# Nanobody variants against a Clostridiaceae Se/S carrier-like protein

The nanobody covered a surface formed by a helix, neighbouring strands and adjoining loops on its target, a putative Se/S carrier protein-like domain-containing protein from Clostridiaceae.

Target sequence, possibly a single domain: MDKYIVITFESVNFAMQTESVLKGKELAHQIIPTPREITLSCGLSVKTAYENIDIIKELIEDKSIRTKKMYVFEGLGSNKTFKEM

Starting nanobody: EVQLVESGGGLVQPGGSLRLSCAASGFTFSTALMGWFRQAPGQEREFVALISEDGGRADYSDSAKGRFTISRDNAKNTVYLQMNSLKPEDTGVYFCAALVRLNPFDPYDFPLYWGQGTQVTVSS

A model of the two together, with the target as the first chain:
């Protein structure tokens, strides 16, 4: 619950397409505003459980979704940290 | 209760202009990311424009760039879409969208809300 991934995109359309794909696969996810720490990306990102990381990588490889970068977020509130993957 | 009510749609000739409004209530408007999406019959809902919480940053779809302007008035809890140089392909239902902060202890918990939409028809 306190470890998740955030996926960023070149455009909002790619973020919305990704949301549609994850919904169709019944994977838990949420559209969120792109975290303020992340620059050079569109204003929407997708948050999903860390446990979905291998499925996300498969979707990127087979081009079902088009992403910019992925980040692993850990911790809660002001103690939250993140690392680009 | 989150409510988003769009207005300003209608019938317009190609080359014309419309200004859409979305009145928001039931949440702290100034902390919400706001946007506009549209849906033509038989098509998926598509992104049009997105505006940051303070209005300092906007994102546009390729089809909207240079013709549409998103803006917000946080004192009136309203987001706007000024649509100029309208084309028949802009026809569709335009939806206001909000990413609303519900949990003050999780800065990344922003459920997405939709209005009921307003019809824009550009006749050729």
């Amino acid at each position: 619950m306190d470890k998740y991934i955030v996926i960023t995109f070149e455009s909002v359309n790619f973020a919305m397409q990704t949301e549609s794909v994850l919904k169709g696969k019944e994977l838990a996810h949420q559209i969120i505003p792109t975290p303020r720490e992340i620059t050079l990306s569109c204003g929407l990102s997708v948050k999903t459980a860390y446990e979905n990381i291998d499925i996300i990588k498969e979707l990127i490889e087979d081009k079902s979704i088009r992403t910019k970068k992925m980040y692993v977020f850990e911790g809660l509130g002001s103690n939250k940290t993140f690392k680009e993957m | 209760e989150v409510q988003l009510v769009e207005s300003g749609g209608g019938l317009v000739q190609p080359g014309g202009s419309l200004r859409l409004s979305c009145a928001a209530s039931g949440f702290t408007f100034s902390t919400a990311l706001m946007g506009w999406f549209r849906q033509a019959p038989g098509q998926e809902r598509e992104f049009v424009a997105l505006i940051s919480e303070d209005g300092g940053r906007a994102d546009y779809s390729d089809s909207a760039k240079g013709r549409f302007t998103i803006s917000r008035d946080n004192a009136k809890n309203t987001v706007y879409l000024q649509m100029n140089s309208l084309k028949p392909e802009d026809t569709g239902v335009y939806f206001c969208a909000a990413l609303v902060r519900l949990n003050p202890f999780d800065p990344y918990d922003f459920p997405l809300y939709w209005g009921q939409g307003t019809q824009v028809t550009v006749s050729s």

Numbering is sequential along each chain and follows no antibody scheme. Initially, binder framework residues Phe37 and Phe47 lay against the helix, CDR2 met target Ser41, Gly43 and Leu44, and CDR1 and CDR3 converged on target Pro33. All structures and binding outcomes here were computed, not measured. Each variant was built from and compared with the reference, the best design up to that point.

## 1. Phe110→Met/Pro111→Asn

In CDR3, Phe110 rested on target Pro33, and Pro111 grazed target Gln30. The variant was predicted to bind better and became the reference. Met110 kept the proline contact, while Asn111 had no steady partner. Binder Phe37, Leu99 and Leu112 gained packing against target Val12, Ile32 and Met16, respectively, suggesting better overall seating that neither substitution alone could be credited with.

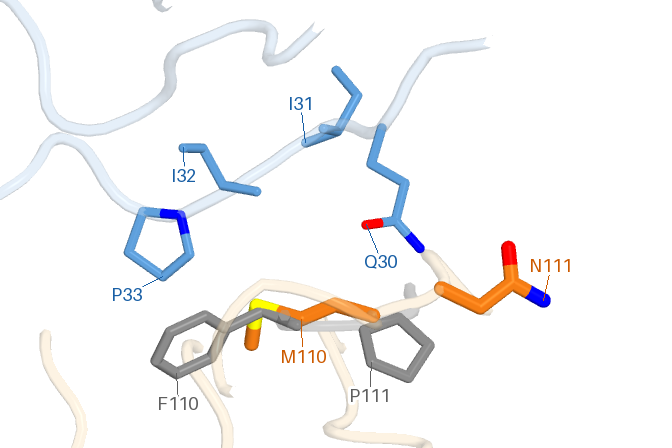
Phe110→Met/Pro111→Asn beside target Gln30 to Pro33, with old side chains gray, new ones orange and target residues blue. Each close-up shows one of several predicted models, with close polar atoms joined by dashes; only those that persist from model to model count as bonds in the text.

## 2. Tyr108→Asp

Tyr108 in CDR3 lay against target Ile32 and Lys47. Predicted binding was about the same with aspartate, and the reference stayed. Asp108 kept both contacts and formed a salt bridge with the lysine, which may have offset the loss of the ring.

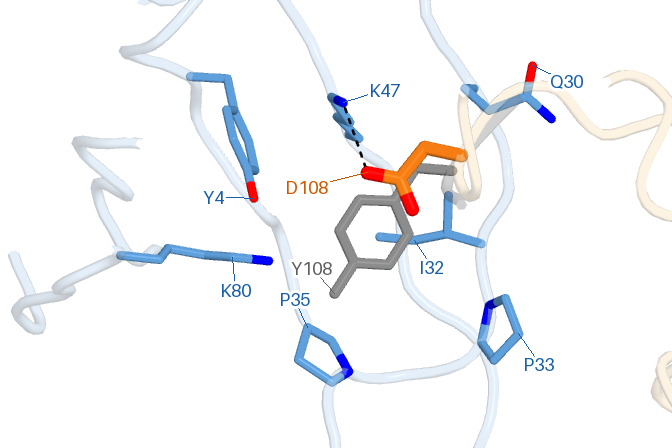
Tyr108→Asp with target residues including Ile32 and Lys47.

## 3. Leu50→Tyr/Tyr108→Met

Leu50 in CDR2 contacted target Gly43 and Leu44, and Tyr108 contacted target Ile32 and Lys47. Together the substitutions were expected to hurt greatly and were dropped. The complex could not be modelled reliably, so no contacts explained the result.

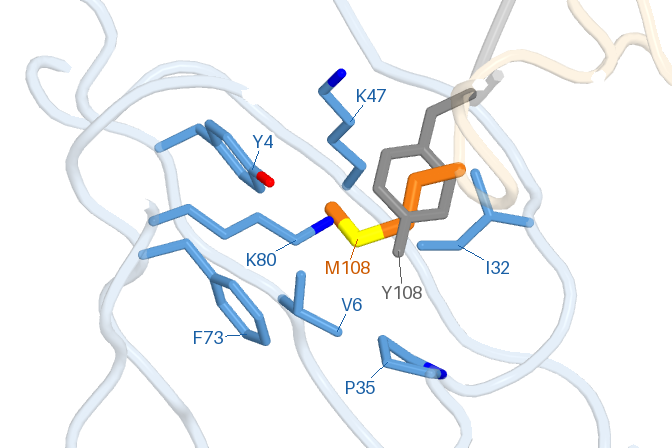
Tyr108→Met with target residues including Ile32, Pro35 and Lys47.

## 4. Ala58→Thr

Ala58 in CDR2 had no consistent contact with the target. Threonine was predicted to strengthen binding and was carried forward. It had no steady partner either, so any benefit was presumably indirect, perhaps through the preference of β-branched residues for an extended backbone.

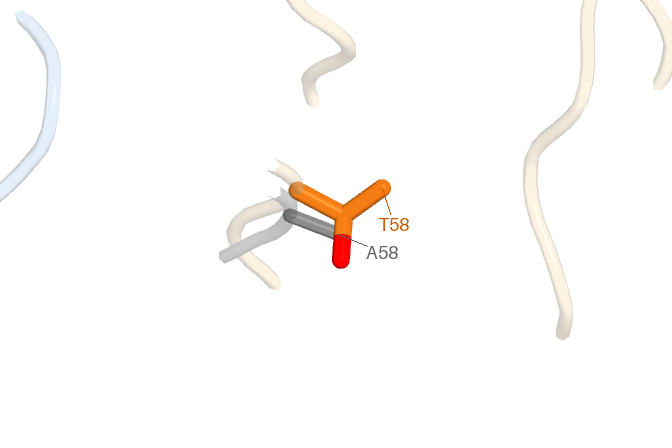
Ala58→Thr, with no target residue near enough to draw.

## 5. Leu99→Ile

Leu99 in CDR3 lay across target strand residues Ile31, Ile32 and Pro33. The isoleucine variant was predicted to bind worse and was set aside. Ile99 exchanged target Ile32 for Leu44, which binder Leu33 no longer reached. Branching nearer the backbone probably suited this hydrophobic patch less well.

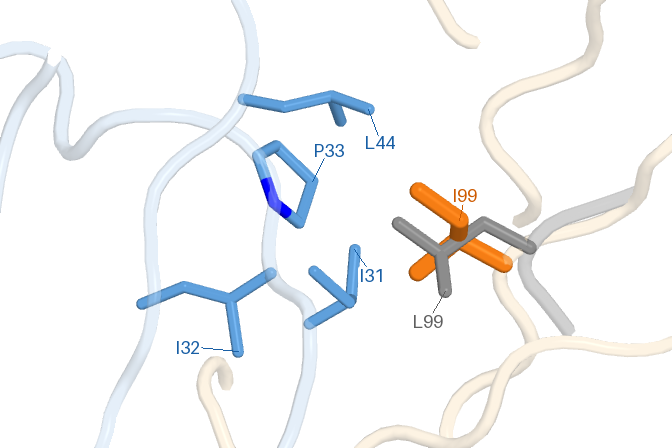
Leu99→Ile beside target Ile31, Ile32, Pro33 and Leu44.

## 6. Leu33→Thr/Met110→Phe

Leu33 in CDR1 touched target Pro33 and Leu44. Met110 covered target Ile32 and Pro33 and made a backbone hydrogen bond to target Gln30. The pair was expected to help, and both entered the reference.

Phe110 kept the methionine's contacts, while Thr33 only brushed the proline. Binder Glu53 and Arg57 engaged target Arg36, and binder Tyr108 hydrogen-bonded to target Glu37, although binder Leu112 left target Met16. A smaller CDR1 residue combined with the restored ring may have brought the binder closer to the target's Arg36 loop.

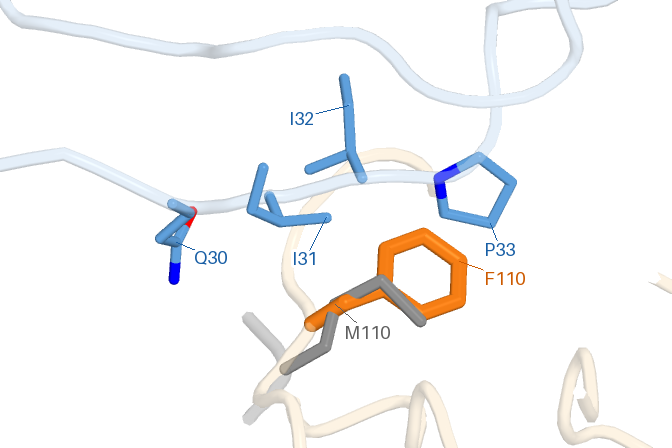
Met110→Phe beside target Gln30 to Pro33.

## 7. Phe110→Gly

The Phe110 ring covered target Ile32 and Pro33, with its backbone bonded to target Gln30. Glycine was predicted to weaken binding sharply and was not kept. Gly110 scarcely reached the strand, and binder Tyr108 and Arg57 lost target Ile32 and Arg36, respectively. Reduced hydrophobic burial and a looser loop were the likely causes.

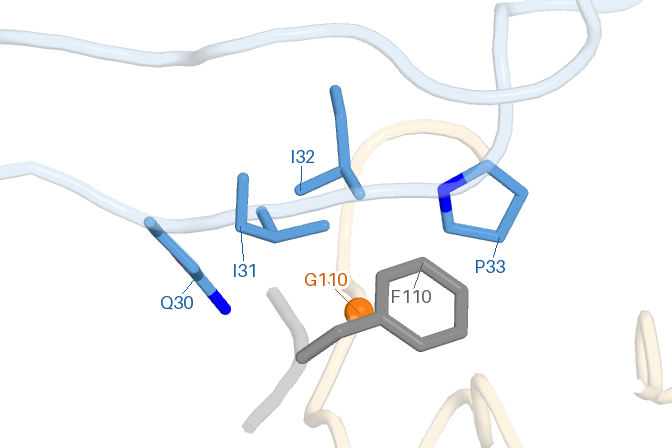
Phe110→Gly beside target Gln30 to Pro33.

## 8. Tyr108→Trp/Phe110→Glu

Tyr108 sat among target Tyr4, Ile32, Pro35, Phe73 and Lys80, hydrogen-bonding to Glu37 and, through backbone, Lys47. Phe110 covered target Ile32 and Pro33. This variant was predicted to bind far worse and was discarded. Trp108 moved to target His29, Gln30, Lys47 and Thr48, Glu110 merely skimmed the strand, and binder Asp109 lost its bond to target Gln30. Extra bulk and a charge facing nonpolar surface may both have displaced CDR3.

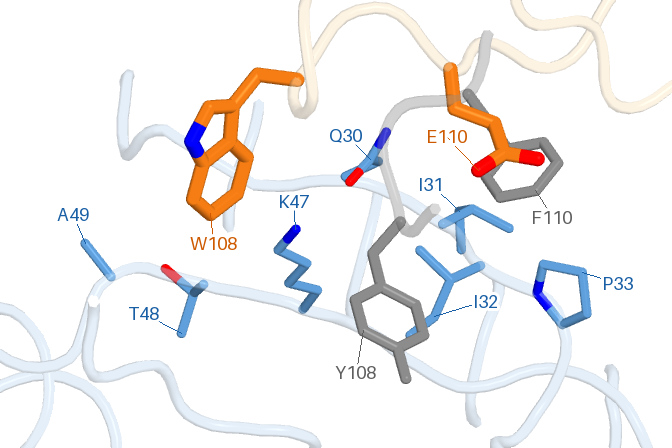
Tyr108→Trp/Phe110→Glu near target Gln30 to Pro33, Lys47 and Thr48, with the old binder overlaid on the new pose.

## 9. Leu50→Lys

Leu50 nestled against target Gly43 and Leu44. Lysine was expected to hurt severely, so leucine stayed. Lys50 only grazed target Pro33 and Thr34. Binder Phe37 moved from target Met16 to Leu44, and binder Phe47 lost its helix contacts, although binder Glu44 reached target Asn13. The cost of burying a charge probably rearranged the interface.

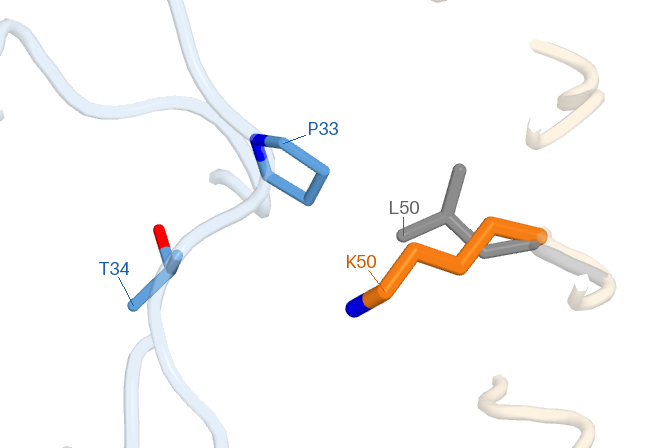
Leu50→Lys near target Pro33 and Thr34, with the old binder overlaid on the new pose.

## 10. Leu50→Phe/Glu53→Gln

In CDR2, Leu50 met target Gly43 and Leu44, while Glu53 formed a salt bridge with target Arg36. The substitutions were predicted to weaken binding greatly and were dropped. Phe50 contacted target Leu44 and Val12, the latter lost by binder Phe37, and Gln53 hardly reached the arginine. Crowding, the missing salt bridge or both may have been responsible.

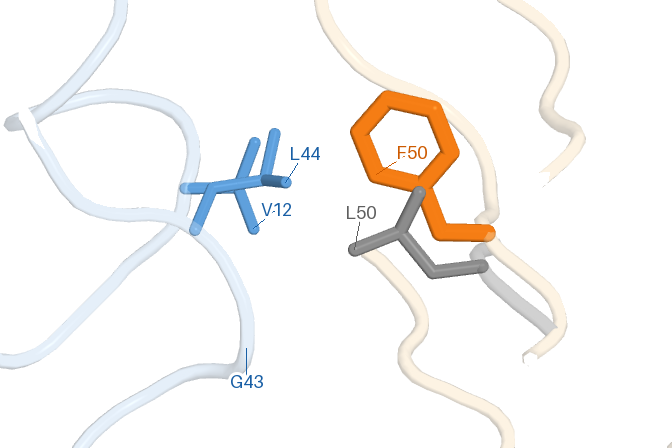
Leu50→Phe beside target Val12, Gly43 and Leu44.

## 11. Asp59→Asn/Leu99→Trp

Asp59 in CDR2 hydrogen-bonded to the backbone of target Gly43, and Leu99 touched target Ile31 and Pro33. The variant was predicted to bind worse, leaving the reference unchanged. Asn59 lost its bond, while Trp99 bonded to the target Ile31 backbone and covered Ile32, Pro33 and Leu44. The binder shifted and lost framework contacts with the helix, possibly to accommodate the indole.

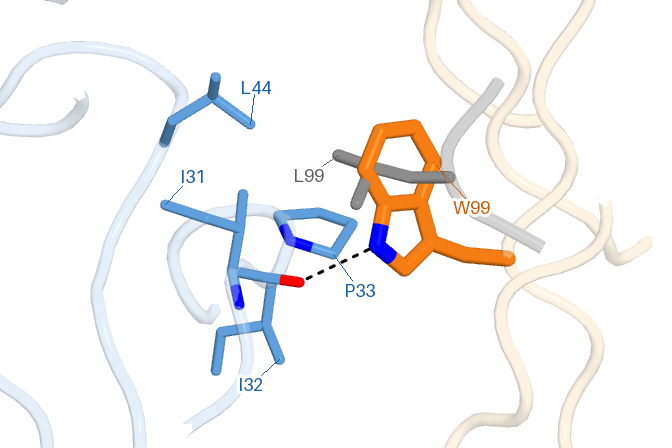
Leu99→Trp beside target Ile31, Ile32, Pro33 and Leu44.

## 12. Glu53→Tyr/Leu99→Tyr

Glu53 paired with target Arg36, and Leu99 rested on target Ile31 and Pro33. The two tyrosines were expected to hurt and were not retained. Tyr53 lay against the arginine without balancing its charge, and Tyr99 kept only the proline. The binder shifted, its Asp106 gaining packing with target Lys80 while Phe37 left the helix, which suggested a poor fit for the added bulk.

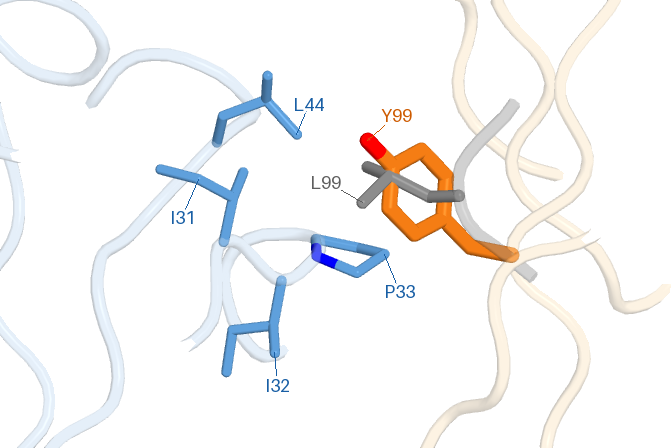
Leu99→Tyr beside target Ile31, Ile32, Pro33 and Leu44.

## 13. Glu53→Trp/Leu99→Met

The same residues, facing target Arg36 and target Ile31 and Pro33, were replaced again. This pair was predicted to weaken binding and was dropped. Trp53 made little contact with the arginine, which paired with binder Asp54 instead, and Met99 traded target Ile31 for Leu44. The replacement contacts apparently did not make up for the originals.

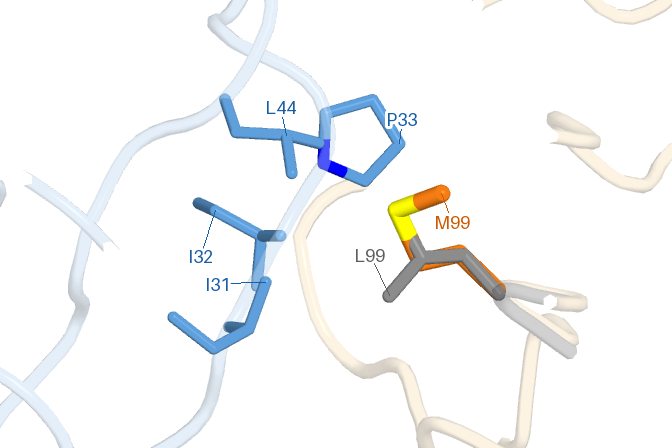
Leu99→Met beside target Ile31, Ile32, Pro33 and Leu44.

## 14. Tyr108→Phe/Phe110→Leu

Tyr108 spanned the patch around target Ile32, Pro35 and Phe73, while Phe110 covered target Ile32 and Pro33. The variant was predicted to bind much worse and was discarded. Phe108 packed only against target Tyr4 and Lys47, with a backbone bond to Gln30, and Leu110 retained only target Ile32. Hydrophobic character alone seemed insufficient to hold CDR3 in place.

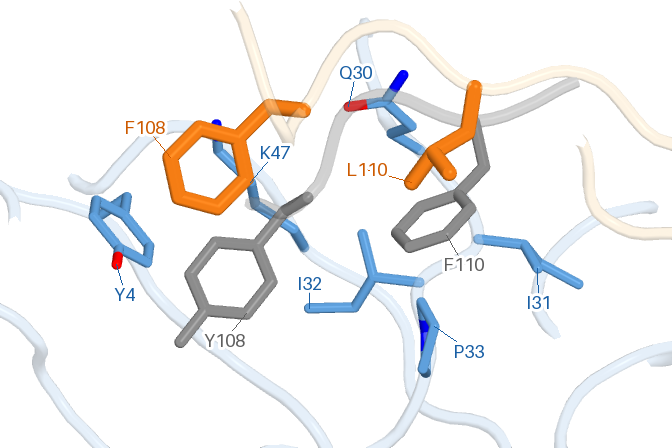
Tyr108→Phe/Phe110→Leu near target Tyr4, Gln30 to Pro33 and Lys47, with the old binder overlaid on the new pose.

## 15. Leu112→Tyr

Leu112 in CDR3 lightly touched target Met16 and Ile31. Tyrosine was expected to hurt, and leucine was kept. Tyr112 packed against both and hydrogen-bonded to target Glu19, while binder Arg57 lost its packing with target Arg36. The richer local contacts did not explain the outcome.

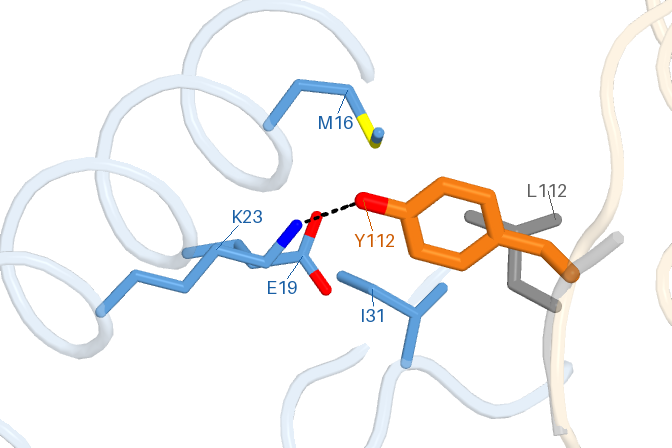
Leu112→Tyr beside target Met16, Glu19, Lys23 and Ile31.

## 16. Asp106→Lys

Asp106 in CDR3 formed salt bridges with target Lys47 and Lys80. The charge reversal was predicted to strengthen binding and joined the reference. Lys106 only grazed target Leu76, and binder Tyr108 lost its bond to target Glu37. However, binder Pro107 settled against target Tyr4 and Leu76 and made a backbone hydrogen bond to target Lys47. Releasing the salt bridges may have let the loop pack more closely.

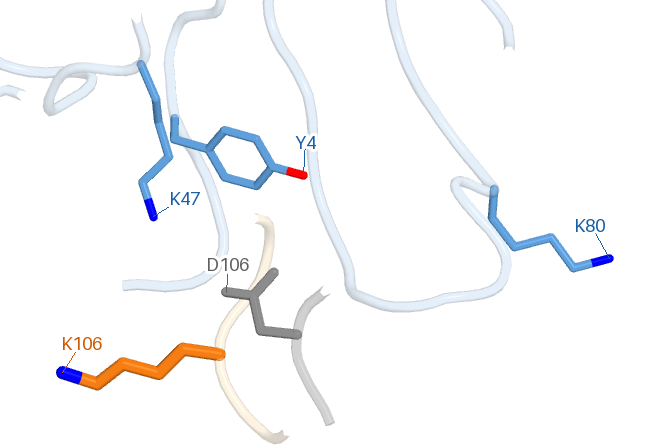
Asp106→Lys near target Tyr4, Lys47 and Lys80.

## 17. Arg57→Asp/Pro104→Tyr

Arg57 in CDR2 lay against the like-charged target Arg36, while Pro104 in CDR3 had no steady partner. The pair was expected to make little difference and was not adopted. Asp57 touched target Cys42, Tyr104 found no partner, and binder Tyr108 regained its bond to target Glu37. Relief of repulsion may have balanced the lost packing.

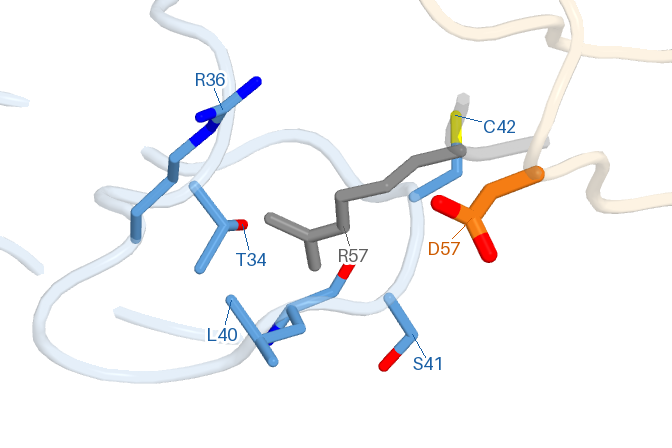
Arg57→Asp with target residues including Arg36, Ser41 and Cys42.

## 18. Phe105→His

Phe105 in CDR3 brushed target Leu76. Histidine left predicted binding essentially unchanged, and the reference stood. His105 made no lasting contact, consistent with a peripheral position.

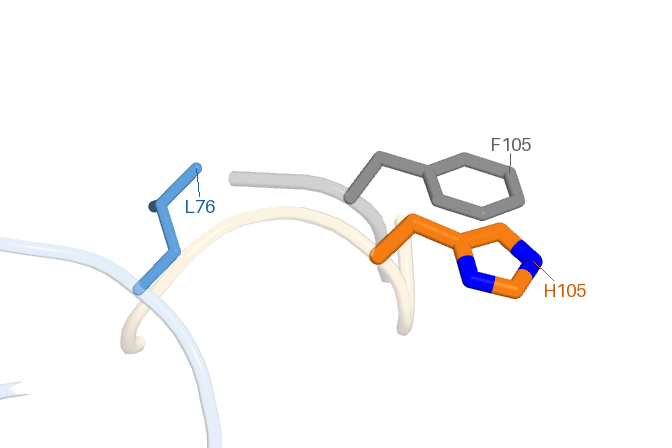
Phe105→His near target Leu76.

## The resulting design and the target's preferences

Variant 16 was the best overall, with a confidently modelled interface, and was predicted to bind far better than the start. It carried Leu33→Thr/Ala58→Thr/Asp106→Lys/Pro111→Asn.

Final sequence: EVQLVESGGGLVQPGGSLRLSCAASGFTFSTATMGWFRQAPGQEREFVALISEDGGRTDYSDSAKGRFTISRDNAKNTVYLQMNSLKPEDTGVYFCAALVRLNPFKPYDFNLYWGQGTQVTVSS

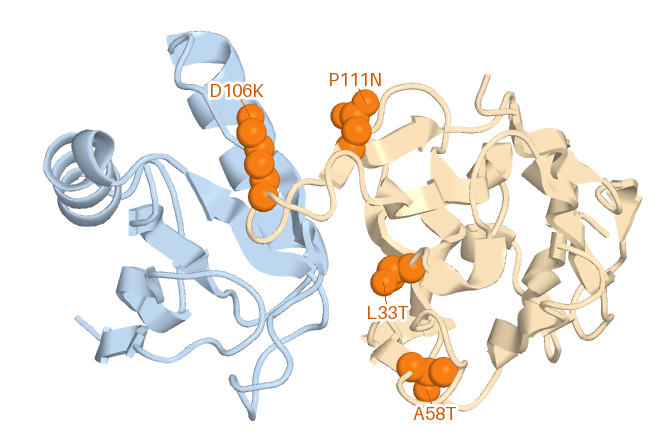
The final complex, with the target pale blue, the binder pale orange and side chains that differ from the start as orange spheres.

The predictions favored a closely fitted hydrophobic interface. Binder Phe37 and Phe47 covered the target helix at Val12 and Met16, binder Leu50 met target Gly43 and Leu44, and binder Leu99 and Phe110 lay along target Ile31 to Pro33. Binder Pro107 and Tyr108 extended the interface toward target Tyr4 and Lys47, although aspartate was tolerated at 108 in an earlier reference. Polar support came from binder Glu53, Asp59 and Asp109, facing target Arg36, Gly43 and Gln30, but their separate contributions were not isolated.

On the binder, the predictions preferred leucine at 50, 99 and 112, phenylalanine at 110 alongside threonine at 33, threonine at 58, and lysine over aspartate at 106. They disfavored lysine at 50, isoleucine at 99, glycine at 110 and tyrosine at 112, as well as every combination that put an aromatic ring at 50 or 99, replaced Glu53, or changed Tyr108 and Phe110 together. Keeping the framework and CDR3 seated together appeared to matter more than adding any one hydrogen bond or salt bridge.